The target is a reductase, or possibly one domain of it, and the binder is a nanobody. The site spans helices, loops and a strand, and mixes hydrophobic with charged side chains.

Target sequence: MLTLYVIKNCDTCRKARKALDHKGIPFKVHDLREDGLSAALLEHILHRVPLVKVLNTRSTTWRELPEEDKQDVDANKARRLILANPTLLKRPLLETNEGEILIGYRDGDYDKLQG

Starting nanobody: EVQLVESGGGLVKPGGSLRLSCAASGFTLEDFDTAWFRQAPGKEREFVSAILWGDFTLYVDSVKGRFTISRDNAKNSLYLQMNSLRAEDTAVYYCAADDPDLSTTSDFDYWGQGTLVTVSS

All structures and binding outcomes here are computed predictions, not measurements. Residues are numbered sequentially along each chain, not by an antibody scheme. Each variant is made from, and compared with, the best design so far, called the reference.

## Y59H+D101E

With Y59H+D101E, is binding to the target tightened or loosened? Tightened, by the look of the prediction. In CDR3, binder D101 only grazes target R106. Glutamate, one carbon longer, forms a salt bridge with target R58 and a backbone hydrogen bond to R106. In CDR2, H59 gives up tyrosine's backbone bond with target V73 and rests against D74. The longer acid may explain the gain, though neither change is tested alone. Both are kept.

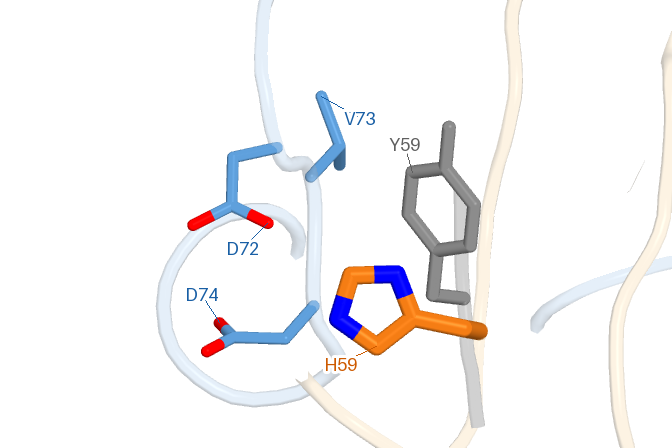
Y59H beside target D72, V73 and D74, with the old side chain gray, the new one orange and target residues blue. Dashes in these pictures mark polar contacts in a single prediction; only those that persist from model to model count as bonds in the text.

## W53H+F56V

Which word fits the W53H+F56V variant's binding, stronger or weaker? Neither; it is predicted to be about equal. In CDR2, histidine loses tryptophan's contact with target R63 but adds a hydrogen bond to R58. Valine still meets target T57 and W62, though no longer K70. Gains and losses may cancel, and the reference stays.

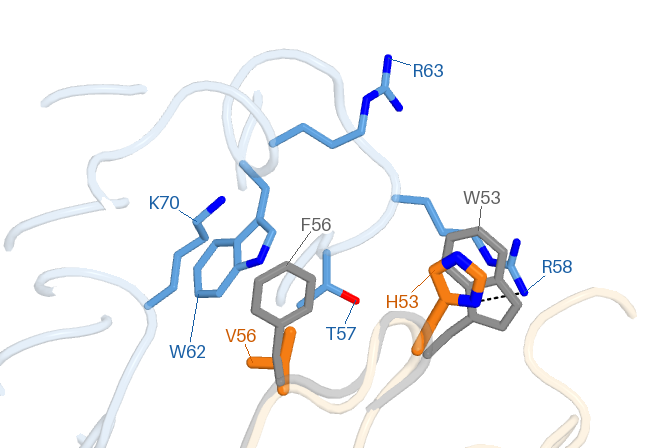
W53H and F56V with target T57, R58, W62, R63 and K70.

## L58F+E101R+S103T+F108N

Is it true that L58F+E101R+S103T+F108N would impair recognition of the target? True; predicted recognition is far worse. The variant cannot be placed reliably, so only the old contacts offer clues. Binder L58 lies against target L51, V52, V73 and D74, and binder F108 against V52 and K53. Disturbing that packing could be costly, as could turning the acid beside target R58 into a positive residue. Nothing is kept.

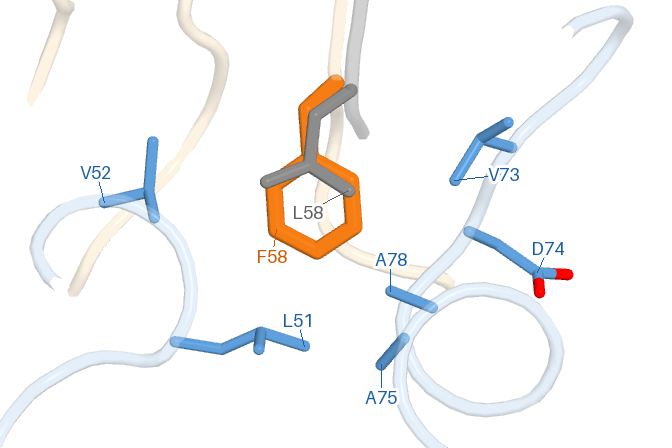
L58F with target L51, V52, V73, D74, A75 and A78.

## F56V+T57K+H59Y+S106A

Does F56V+T57K+H59Y+S106A tighten or loosen binding? It tightens it, in the model. In CDR3, alanine replaces serine against target V49, a sensible match for a nonpolar neighbor. In CDR2, V56 keeps target T57 and W62, while binder K57 and Y59 only brush V73. Binder A50 newly meets target V52, but other contacts disappear, leaving no clear cause. All four changes enter the reference.

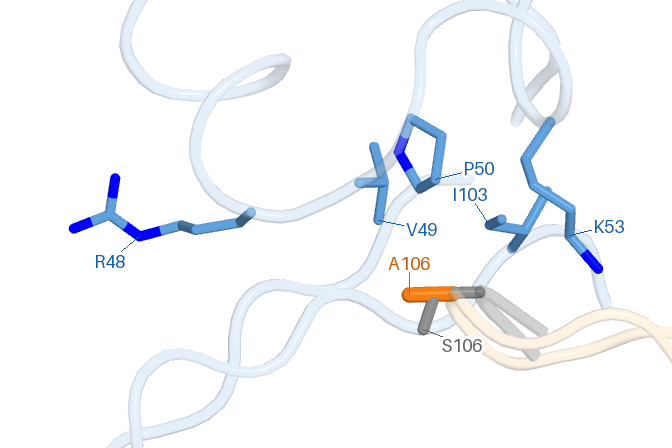
S106A near target R48, V49, P50, K53 and I103.

## D31E+E101Q

Is the D31E+E101Q variant's binding stronger or weaker? Neither; the prediction is about level. Either acid at CDR1 position 31 hardly reaches target R58. Binder Q101 loses glutamate's charge and its backbone bond to target R106, suggesting that neither is essential in this reference. The changes are not adopted.

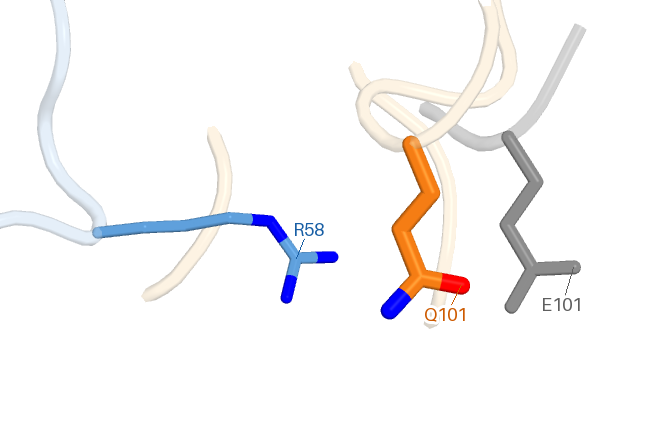
E101Q beside target R58.

## K57M+S103L+T105Q

Would K57M+S103L+T105Q impair recognition? Yes, modelled recognition declines. In CDR3, S103 hydrogen-bonds to target K53, which leucine's side chain cannot do, and binder A106 also loses target V49. Binder Q105 retains the backbone bond to K53, and M57 stays peripheral. The lost contacts may account for the decline, and the reference stands.

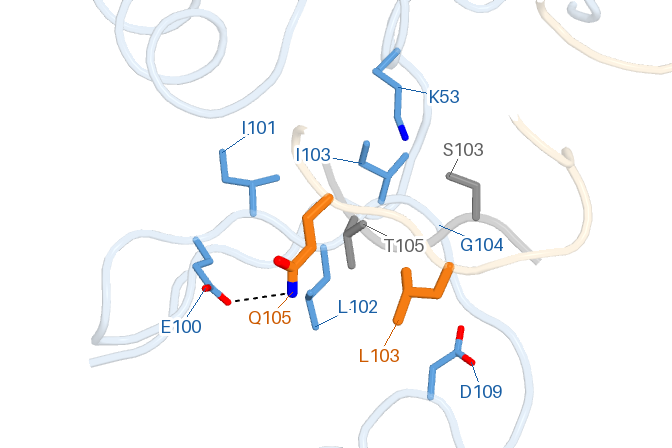
S103L and T105Q with target K53, E100 through G104, and D109.

## W53H+D99H+S103N

With W53H+D99H+S103N, is binding tightened or loosened? Tightened, the model suggests. Binder H53 keeps the backbone bond to target T57 and adds a hydrogen bond to R58, while binder Y59 gains backbone bonds with target V73 and A75. In CDR3, N103 loses serine's bond to target K53, and position 99 makes no lasting contact either way. W53H also appears in an earlier neutral variant, so it cannot take sole credit. All three changes carry forward.

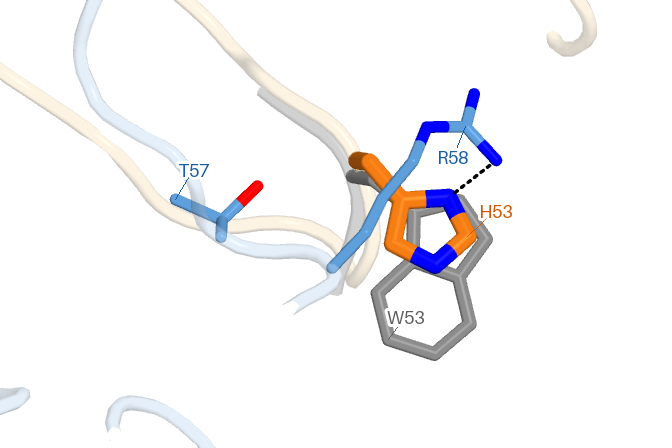
W53H beside target T57 and R58.

## H53Y+D98Q+P100Q

Stronger or weaker: which describes binding with H53Y+D98Q+P100Q? Weaker, as predicted by the model. In CDR3, neutral Q98 offers target K53 a hydrogen bond in place of aspartate's salt bridge. Target R58 loses both the hydrogen bond from binder H53 and the packing from P100. Poorer partners for these two positive residues plausibly outweigh a new salt bridge between binder D33 and target K90. The variant is dropped.

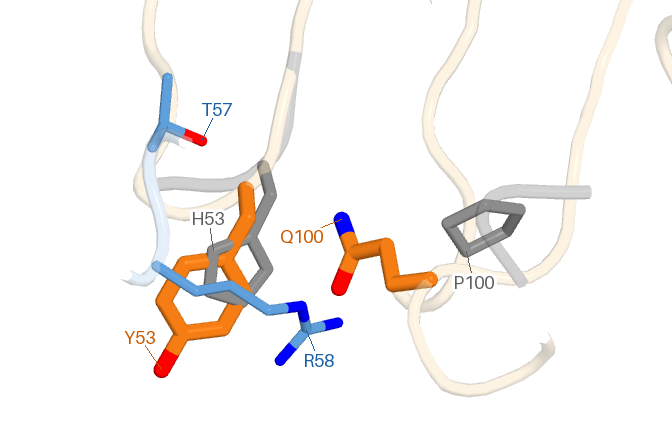
H53Y and P100Q near target T57 and R58.

## L58W+Y59H+L102V+A106G

Is it true that L58W+Y59H+L102V+A106G would impair recognition? True, and the predicted loss is large. Binder W58 touches more target residues than leucine does, yet neighboring H59 loses the backbone bonds with target V73 and A75, perhaps because the bulky ring displaces this segment. In CDR3, the smaller V102 and G106 give up packing against target R106 and V49, respectively. The reference is unchanged.

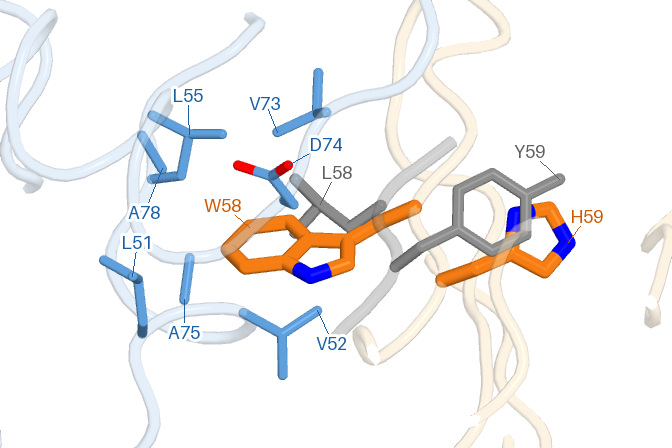
L58W and Y59H with target L51, V52, L55, V73, D74, A75 and A78.

## L29M+T105K+D109S

Does L29M+T105K+D109S tighten or loosen binding? It is predicted to tighten it. In CDR3, K105 keeps threonine's backbone bond to target K53, and its long, positive side chain adds a salt bridge with E100 on the target strand. Binder positions 29 and 109 have no lasting contact before or after, so the bridge is a likely but unproven cause. All three changes are kept.

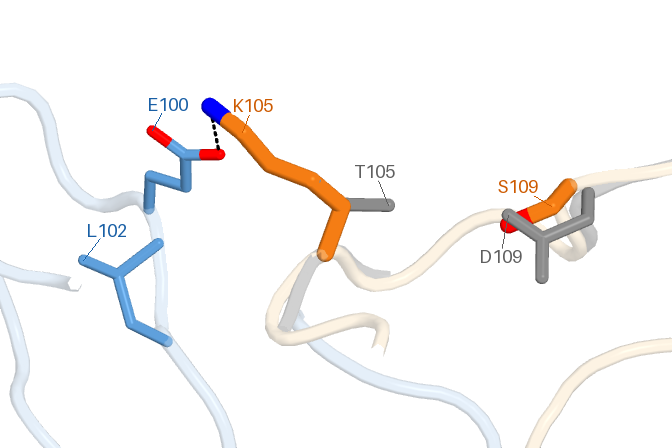
Binder changes T105K and D109S with target E100 and L102.

## L52Y+L102I+K105F+D107Y

Is binding stronger or weaker for L52Y+L102I+K105F+D107Y? Weaker, in the prediction. Binder F105 lies against target L102 but cannot form the salt bridge with E100, and binder I102 slips away from target R106. In CDR2, Y52 bonds to the backbone of target V52 but loses L55, while binder H53 loses its bond to target T57. Binder position 107 stays marginal. Several losses may add up, and nothing carries forward.

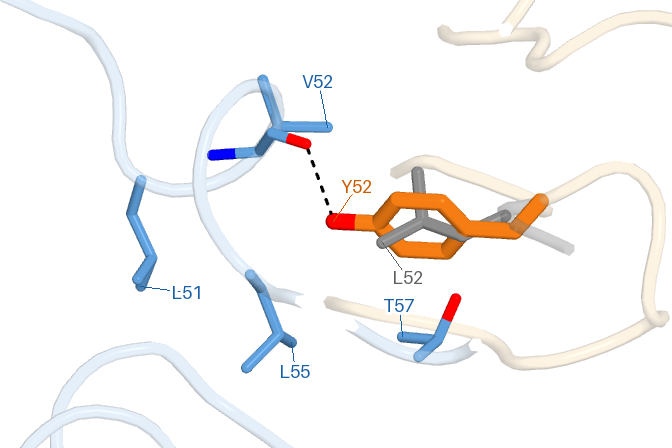
L52Y among target L51, V52, L55 and T57.

## H53W+L102I+N103P+A106S

Would H53W+L102I+N103P+A106S impair recognition? Yes, it is expected to. Binder P103 gains contacts with target G104, Y105, R106 and D109, while binder W53 and S106 keep their predecessors' partners. However, binder I102 again loses packing against target R106, and binder T104 loses it against I103. Isoleucine's branch near the backbone may fit poorly, but these mixed contacts do not settle the cause. The reference stays.

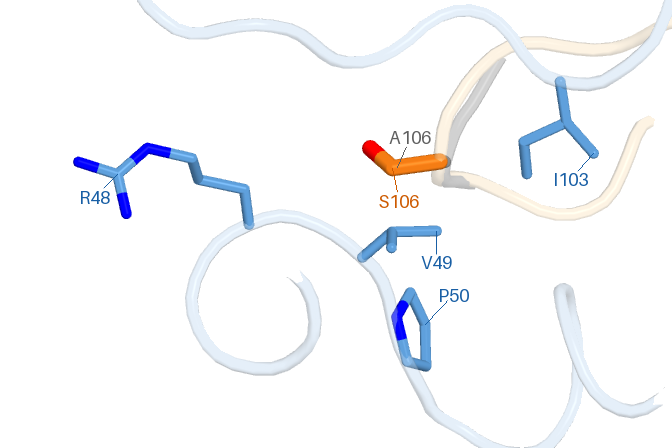
A106S near target R48, V49, P50 and I103.

## E30R+F32Y+T34V+Y59F

With E30R+F32Y+T34V+Y59F, is binding tightened or loosened? Tightened, going by the model. The three CDR1 positions make no lasting target contact before or after. Binder F59 keeps the backbone bond with target V73, which needs no tyrosine hydroxyl, and binder L58 trades target L55 for D74. The contacts do not explain the gain, though an effect on loop shape is possible. This variant becomes the reference.

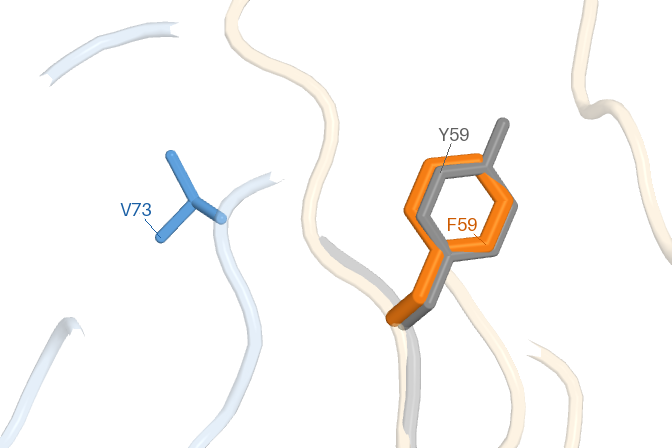
Y59F beside target V73.

## P100K+T104Y

Which word fits binding with P100K+T104Y, stronger or weaker? Weaker, as computed. In CDR3, lysine replaces a lightly touching proline and puts a positive charge near target R58, where repulsion is likely. Binder Y104 keeps the backbone bond with target I103 but loses threonine's packing there, and neighboring K105 loses its salt bridge with target E100. Neither change is kept.

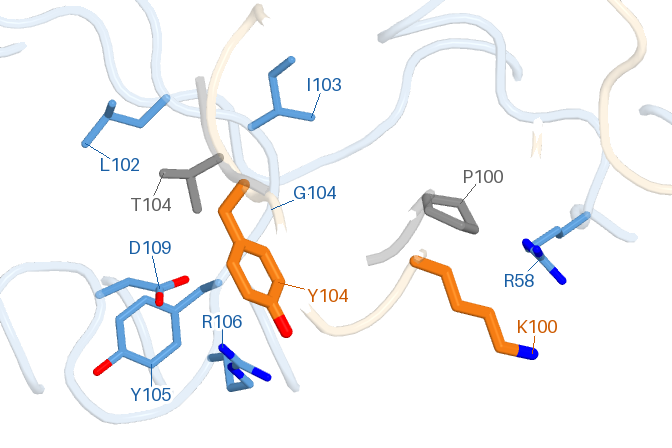
P100K and T104Y with target R58, L102 through R106, and D109.

## H53A+K105L+F108I

Is it true that H53A+K105L+F108I would impair recognition? True, according to the prediction. Binder A53 loses the hydrogen bond to target R58, binder L105 the salt bridge with E100, and binder I108 the packing against V52. The backbone bonds at binder positions 53 and 105 survive, which suggests that they cannot make up for the lost side-chain contacts. The reference holds.

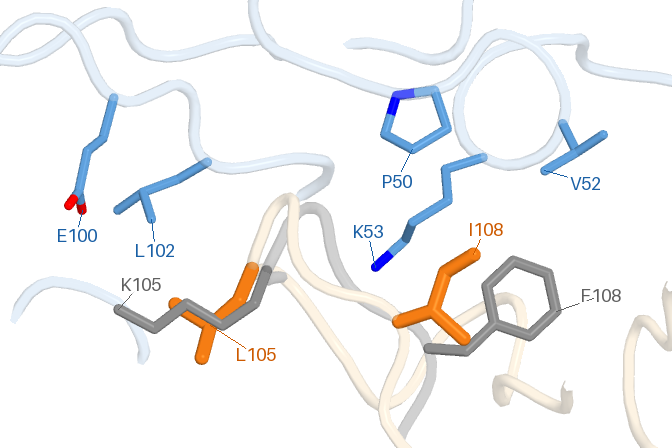
K105L and F108I with target P50, V52, K53, E100 and L102.

## L58N+E101W

Does L58N+E101W tighten or loosen binding? It loosens it greatly, in the model. Binder N58 still meets target V52 and bonds to the backbone of V73, but gives up leucine's packing against V73 and D74. Binder W101 rests against target R106, which glutamate only skims. A polar amide in a largely hydrophobic patch is a plausible cause, although the tryptophan may contribute. Both changes are dropped.

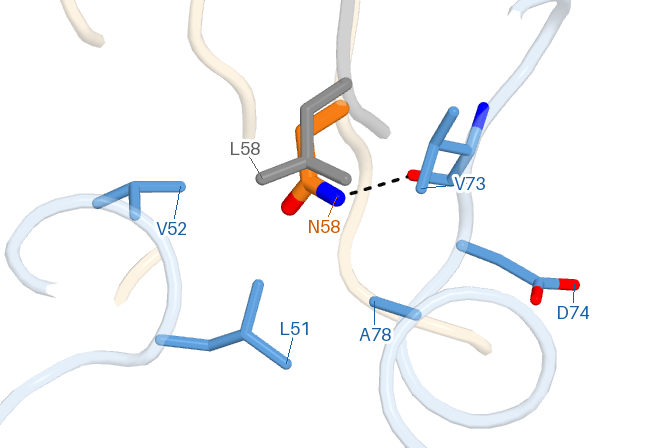
L58N among target L51, V52, V73, D74 and A78.

## What the target wants

The best design is the reference formed by adding E30R+F32Y+T34V+Y59F. It also retains L29M, W53H, F56V, T57K, D99H, D101E, S103N, T105K, S106A and D109S. Its interface is confidently modelled, and its predicted binding is far better than that of the starting nanobody.

Final sequence: EVQLVESGGGLVKPGGSLRLSCAASGFTMRDYDVAWFRQAPGKEREFVSAILHGDVKLFVDSVKGRFTISRDNAKNSLYLQMNSLRAEDTAVYYCAADHPELNTKADFSYWGQGTLVTVSS

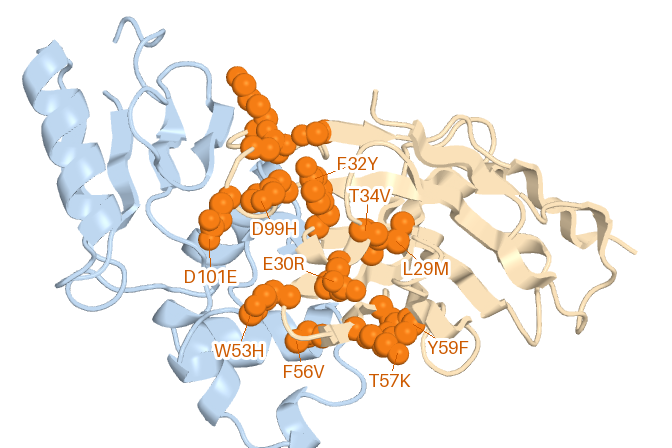
The final complex, with the target pale blue, the binder pale orange and side chains that differ from the start as orange spheres.

The predictions favor hydrophobic cover for target V52, supplied by binder F47, L58 and F108. Leucine looks especially suitable at 58: variants with phenylalanine, tryptophan or asparagine there all fare far worse, though each carries other changes. Nonpolar binder L52, V56 and A106 extend the cover to target L55, W62 and V49, respectively, and binder L102 fits against target R106 more closely than valine or isoleucine does.

Around this patch, the predictions favor complementary polar partners: binder D98 for target K53, binder K105 for target E100, and binder H53 for target R58. They also favor keeping the backbone bonds from binder F59 to target V73 and from binder T104 to target I103. They disfavor variants that put a bulky or polar residue at binder position 58, bring positive charge near target R58, or give up the salt bridges to target K53 and E100, even when new contacts appear elsewhere.